Mutational analysis of a minibinder against a DUF3263 domain-containing protein

The target was a DUF3263 domain-containing protein from Microbacteriaceae, with the sequence: MTDLLSDREREILEFEARRPGHSSAKEEAIRGELQLTPARYYQLLDRVIDTKQALAADPMLVRRLRRIRDDAAARRAGRTALSAG

The starting design was a minibinder of 94 residues: MSEKIARFLRELLEEVLDEPISDGAAAVLVRDVRSAKDDPASAGRVVQIMKEVGVSRAKLREVADRLADALEDAKKEGDSEFAAALKRIIDQIP

All structures and outcomes described here were predicted by computation, and none was tested experimentally.

The first mutant of the binder combined L12->N and R45->Q, and it ranked lower than the starting design, which remained the running best. Neither leucine nor asparagine at position 12, in helix 1, made a lasting contact with the target. Glutamine at 45, in helix 3, removed a positive charge from beside target R31, which would ordinarily be a relief, so the contacts did not explain the loss.

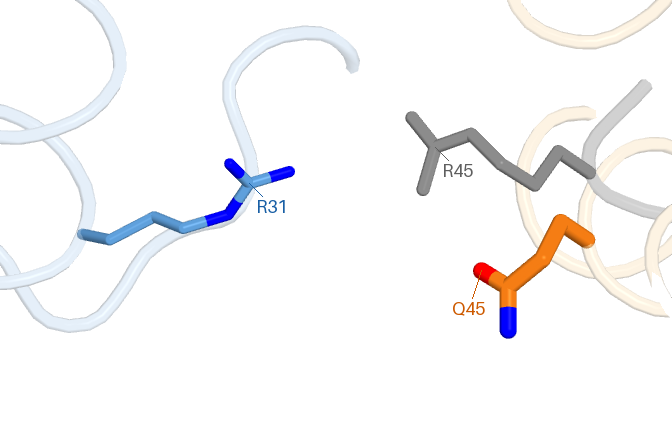
R45->Q near target R31, with the old side chain in gray, the new one in orange and the target residue in blue. Here and below, any dashes link polar atoms that lie close in one sampled model; some don't hold up in repeat predictions, and the text doesn't count them.

D23->W with V53->E came out far behind in the prediction. Binder D23, in helix 2, had formed a salt bridge with target R76, and V53, in helix 3, had rested against target Q43. The mutant could not be placed reliably on the target. Either losing the charge pair or putting a charge at a nonpolar contact could have been responsible.

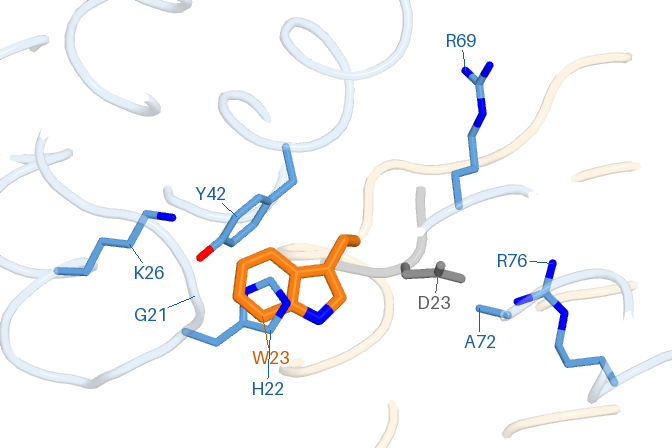
D23->W laid onto the earlier design's pose, among target residues including H22, Y42, R69 and R76.

The single mutation V30->I, in helix 2, was predicted to bind better and gave the new running best. Neither side chain engaged the target consistently, but the binder shifted its position. The extra methylene may have acted indirectly, by altering packing within the binder.

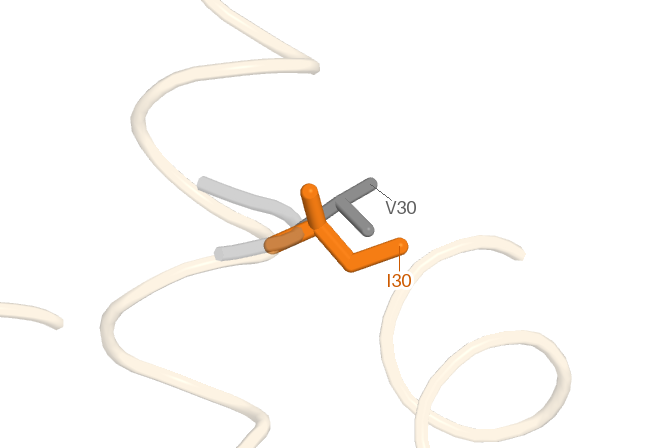
V30->I, with no target residue near enough to be drawn.

On this background, E19->P and A25->L were strongly disfavored by the calculation. E19, in the binder's loop between helices 1 and 2, had made a hydrogen bond to target Q43 and a salt bridge with target R47, while binder A25 lay against target A39. No dependable binding mode remained. Proline cannot supply those polar interactions, and leucine may have been too large for the alanine's place.

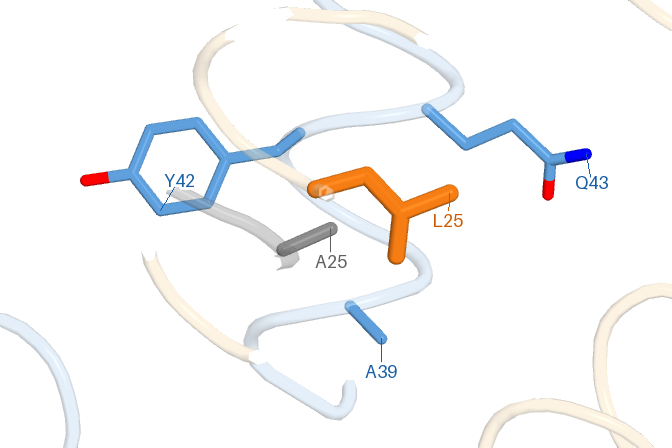
A25->L with target A39, Y42 and Q43.

A mutant carrying S22->E and E52->D ranked far below the running best. The binder's loop residue S22 had nestled against target Y42 and D46, hydrogen bonding to the Y42 backbone and, through its own backbone, to Q43. Binder E52, in helix 3, had hydrogen bonded to target T37 and, by its backbone, to R40. The mutant's placement was uncertain, plausibly because glutamate brought bulk and negative charge next to target D46, although the shorter reach of aspartate at 52 may have contributed.

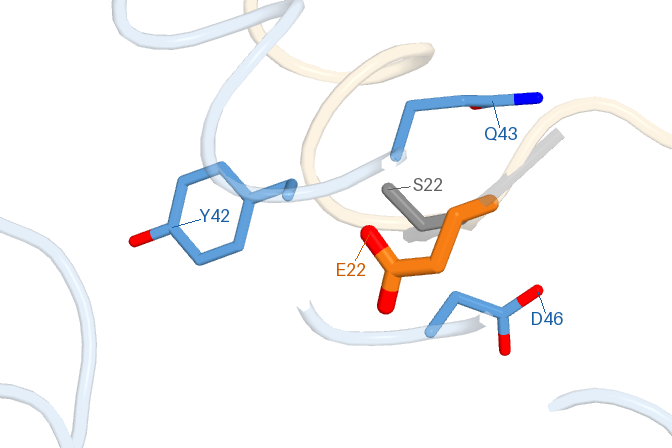
S22->E with target Y42, Q43 and D46.

At the same positions, S22->V and E52->H were predicted to bind much worse. Again no well-defined complex emerged. Valine is branched and lacks the hydroxyl that had reached the backbone of target Y42, and histidine may not have reproduced the glutamate's bond to target T37. Their effects could not be separated.

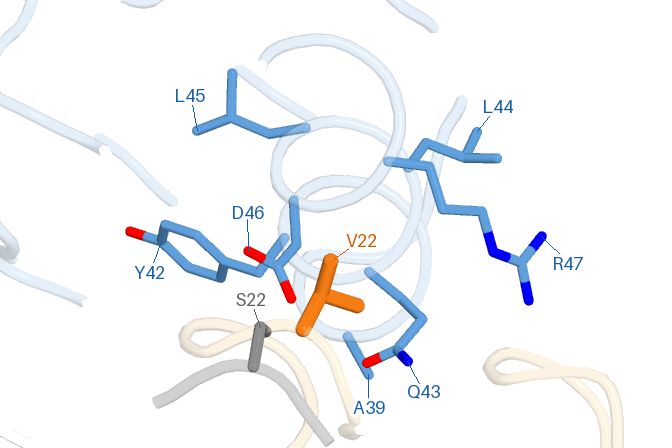
S22->V laid onto the earlier design's pose, with target residues including Y42, Q43 and D46.

R34->K, in helix 2, and V55->L, in a loop, together came out ahead and were both carried forward. Neither position held a steady contact before or after. Elsewhere, binder F8, E19 and V28 gained packing against target R31, Q43 and E27, respectively, while binder S22 lost its bond to the backbone of target Y42. One or both of these conservative mutations seemed to adjust how the binder was seated.

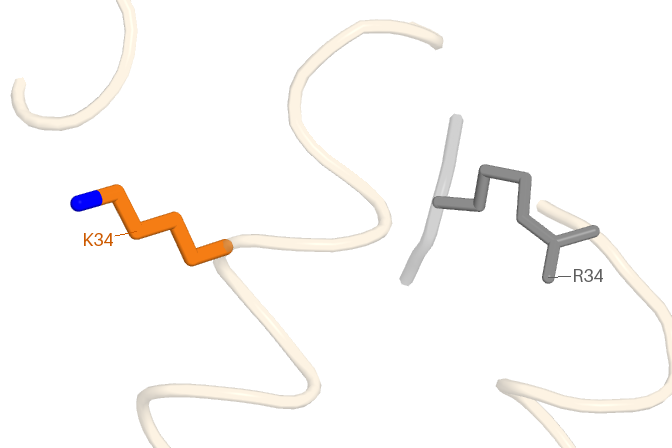
R34->K with the old binder laid onto the new pose and no target residue within drawing range.

Introducing D23->Y and D69->E was predicted to destabilize the complex severely. Binder D23 had paired with target R76, and D69, in helix 4, with target R79, whereas the mutant found no convincing position. Since glutamate preserves the negative charge and tyrosine removes it, position 23 was the likelier cause.

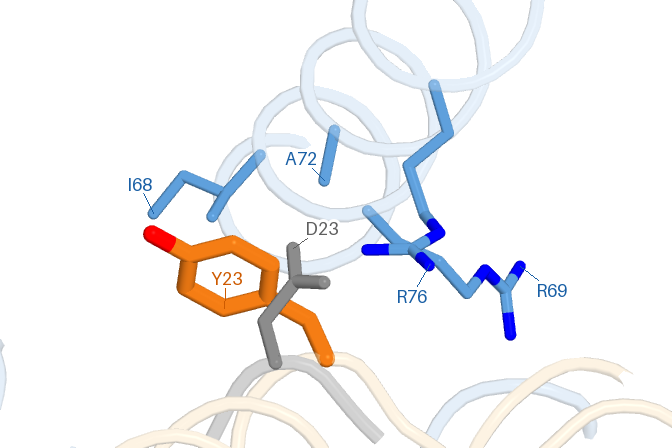
D23->Y with target I68, R69, A72 and R76.

With D23->Q and D65->H, the design fell far behind the running best. Binder D65, in helix 4, had no regular partner on the target, and the mutant's pose was too uncertain to reveal new contacts. Glutamine can hydrogen bond but cannot replace the salt bridge to target R76, which suggested a need for charge at 23, though an effect of the histidine was not excluded.

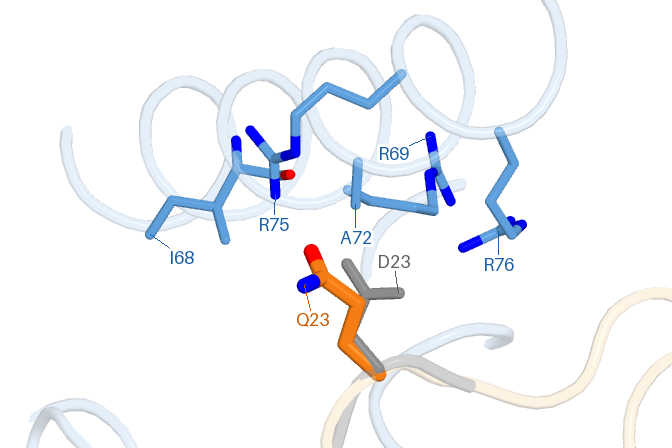
D23->Q with target I68, R69, A72, R75 and R76.

The helix 4 mutations R66->A and D69->E ranked much lower. Alanine relieved the like-charge approach of binder R66 to target R76 but also gave up their packing, and E69 did not keep the salt bridge to target R79. The binder moved, and its F8 and E11 lost their hold on the target's R31 and T37 patch. New contacts of binder S22 with target Y42 and binder R10 with target R76, itself a like-charge pairing, evidently did not compensate.

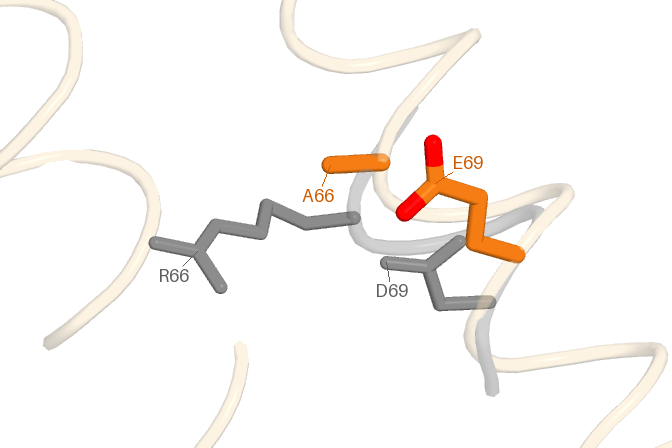
R66->A and D69->E with the old binder laid onto the new pose and no target residue close enough to show.

S22->Q, made alone, was heavily disfavored. In the running best, this serine hydrogen bonded to target Q43 through both side chain and backbone and fitted against target D46. With glutamine, the binder could no longer be positioned with confidence. Because glutamine is also polar and neutral, the result pointed to a size limit at this loop position.

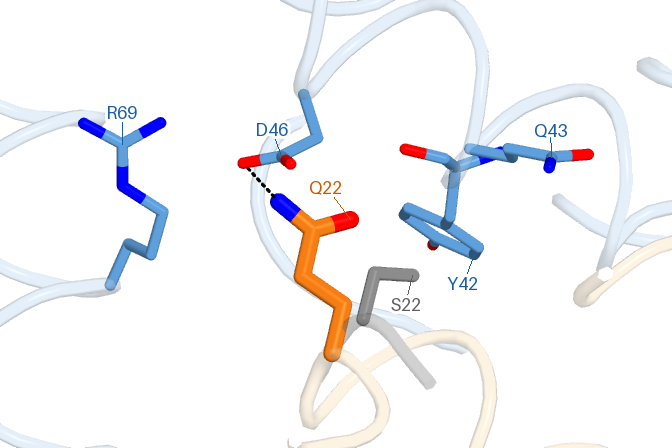
S22->Q with target Y42, Q43, D46 and R69.

For P20->S paired with D65->R, predicted binding was far worse. The backbone of binder P20 had hydrogen bonded to target Q43, while D65 had no stable contact, and the mutant gave no trustworthy pose. Serine retains the backbone carbonyl, so the proline's rigidity may have mattered, as may the charge reversal in helix 4.

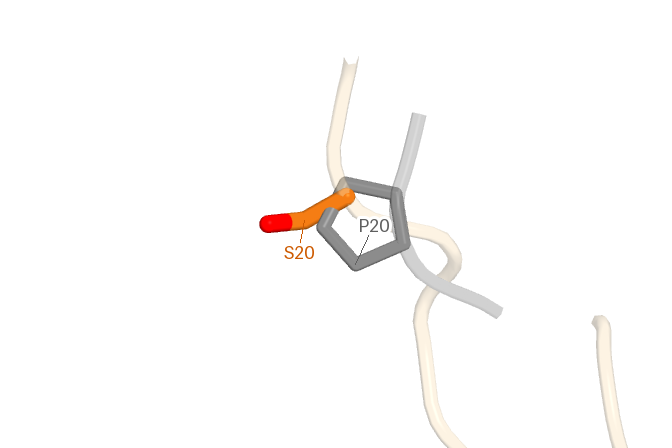
P20->S, with no target residue near enough to appear.

The helix 1 mutations L12->N and E14->S were favored by the calculation, and this mutant became the running best. Binder L12 by now touched target A39, and asparagine kept that contact while adding a hydrogen bond to the A39 backbone. Position 14 stayed out of the interface, and binder A25 gained packing against target A39 and Q43. The new bond was a plausible source of the gain. However, L12->N had ranked lower with R45->Q in the starting design, so its value probably depended on the pose or the accompanying mutation.

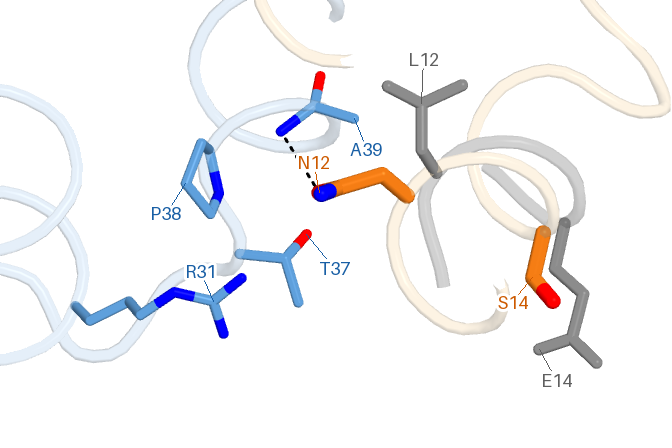
L12->N and E14->S with target R31, T37, P38 and A39.

S22->W together with V28->H came out far behind. Binder V28, in helix 2, had been cradled by target E27, P38 and Y42, and S22 had bonded to target Q43. No reliable arrangement was found for the mutant. Tryptophan probably exceeded the space at 22, and histidine may also have fitted poorly against the target's proline and tyrosine rings.

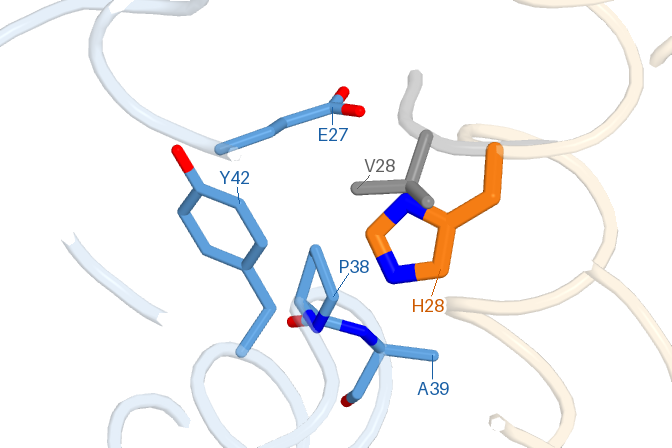
V28->H laid onto the earlier design's pose, with target E27, P38, A39 and Y42.

V16->I and D69->E ranked about level with the running best and were not retained. Isoleucine, in helix 1, leaned on target Q43 as valine had. Binder E69 kept the salt bridge to target R79, packed against it and also paired with target R76, without a net gain. This tolerance suggested that the earlier losses involving D69->E owed more to D23->Y and R66->A, although the background had since changed.

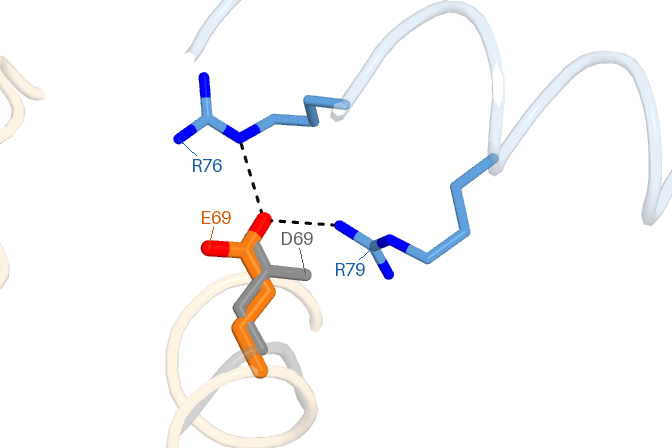
D69->E with target R76 and R79.

On its own, N12->E was predicted to destabilize the complex greatly. Glutamate kept the bond to the backbone of target A39, formed a salt bridge with target R31 and lay against target T37. However, binder E11 lost those same contacts with R31 and T37, and binder F8 also parted from target R31. The new acid appeared to compete with its neighbors for a site they already served.

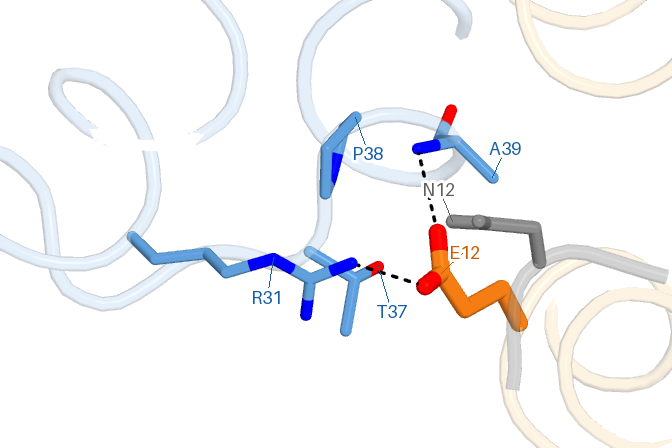
N12->E with target R31, T37, P38 and A39.

V16->L left predicted binding essentially unchanged, and valine was kept. Leucine still rested on target Q43, while binder E11 lost its packing against target T37. Position 16 thus seemed to accept several aliphatic shapes.

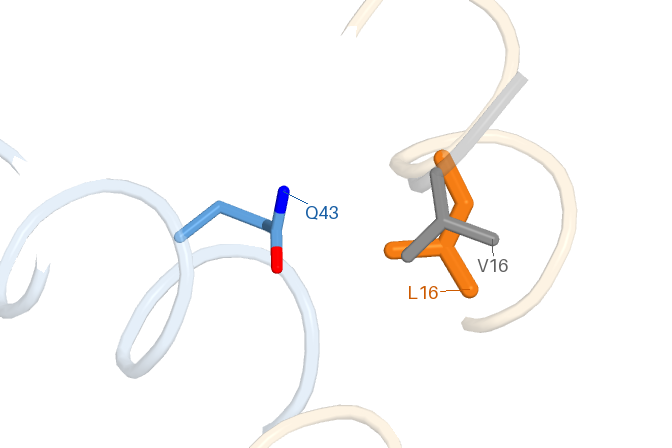
V16->L with target Q43.

The helix 2 mutation A27->I was neither favored nor disfavored, and it was not carried forward. Both side chains contacted target H22. Binder R31 gained packing with target H22 and exchanged packing for a hydrogen bond at target S24, while binder V28 drew away from target E27. These changes may have offset one another.

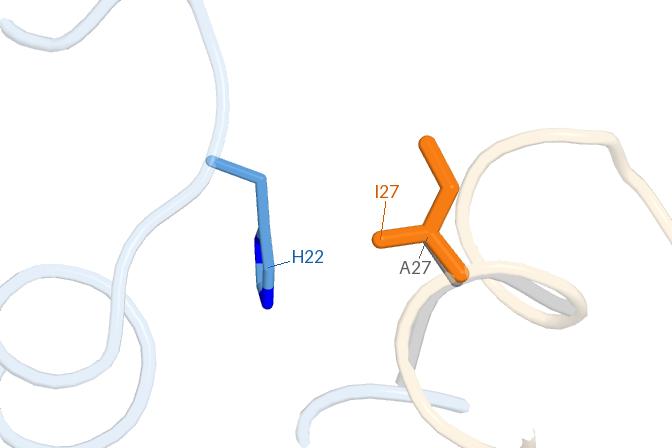
A27->I with target H22.

The combination of E19->Y and V28->I ranked far lower. Tyrosine replaced the glutamate's side-chain bond to target Q43 with a backbone bond, hydrogen bonded to target D46 and lay against D46 and R47. Binder I28 kept target P38 and Y42 but lost E27. Binder E15 gained bonds to target R40 and Q43, yet N12 lost its bond to target A39, and binder R31 no longer packed against target S23 and S24. The losses apparently outweighed the gains, but neither mutation could be singled out.

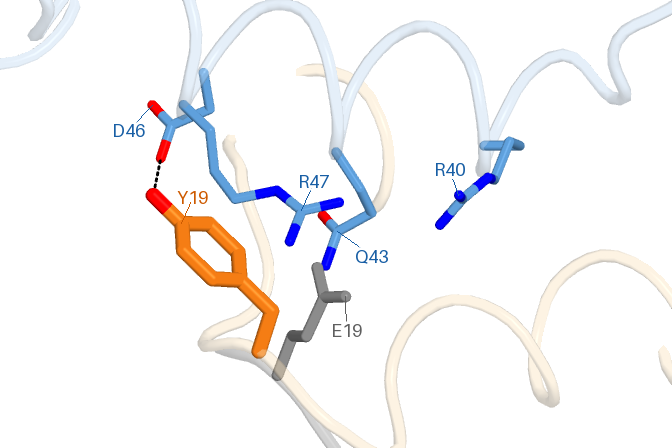
E19->Y with target R40, Q43, D46 and R47.

The best design overall carried L12->N, E14->S, V30->I, R34->K and V55->L. It ranked far higher than the starting design and had a confidently predicted interface. Its sequence was: MSEKIARFLRENLSEVLDEPISDGAAAVLIRDVKSAKDDPASAGRVVQIMKEVGLSRAKLREVADRLADALEDAKKEGDSEFAAALKRIIDQIP

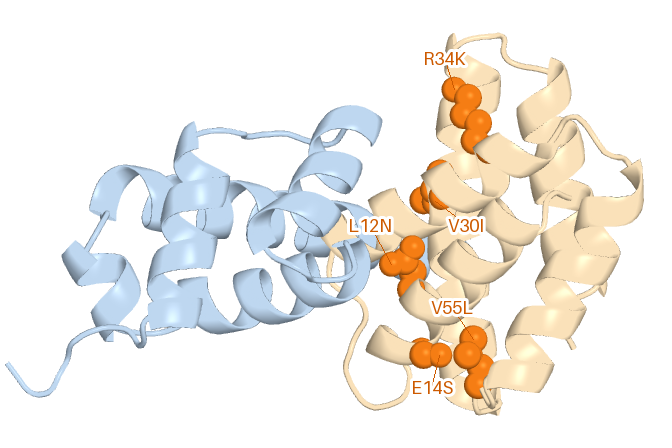
The whole final complex, with the target in pale blue, the binder in pale orange and side chains that differ from the start as orange spheres.

Taken together, the predictions favored a binder that surrounded target Q43, with hydrogen bonds from loop residues E19, P20 and S22 and packing from A25 and an aliphatic residue at 16. The clearest preference was for the small, polar serine at 22, since every mutant with a larger residue there fell far behind. Keeping E19, P20 and A25 was also favored, though on the evidence of paired mutations only. The target's R76 and R79 were matched by acids on the binder, namely aspartate at 23, never replaced without a large loss but never changed alone, and aspartate or glutamate at 69.

In helix 1, the favored design presented aromatic F8 and acidic E11 to target R31, E15 to target A39 and R40, and a neutral asparagine at 12 to the A39 backbone. In helix 2, it set a compact valine at 28 against target E27, P38 and Y42, paired binder R31 with target E27, and tolerated alanine or isoleucine at 27. Conservative mutations outside the direct contacts, at binder 30 and at 34 with 55, were also favored. The calculations argued against bulk at 22, an acid at 12 and loss of the charge at 23, and against assuming that an added contact or a removed like charge would help when it displaced existing interactions.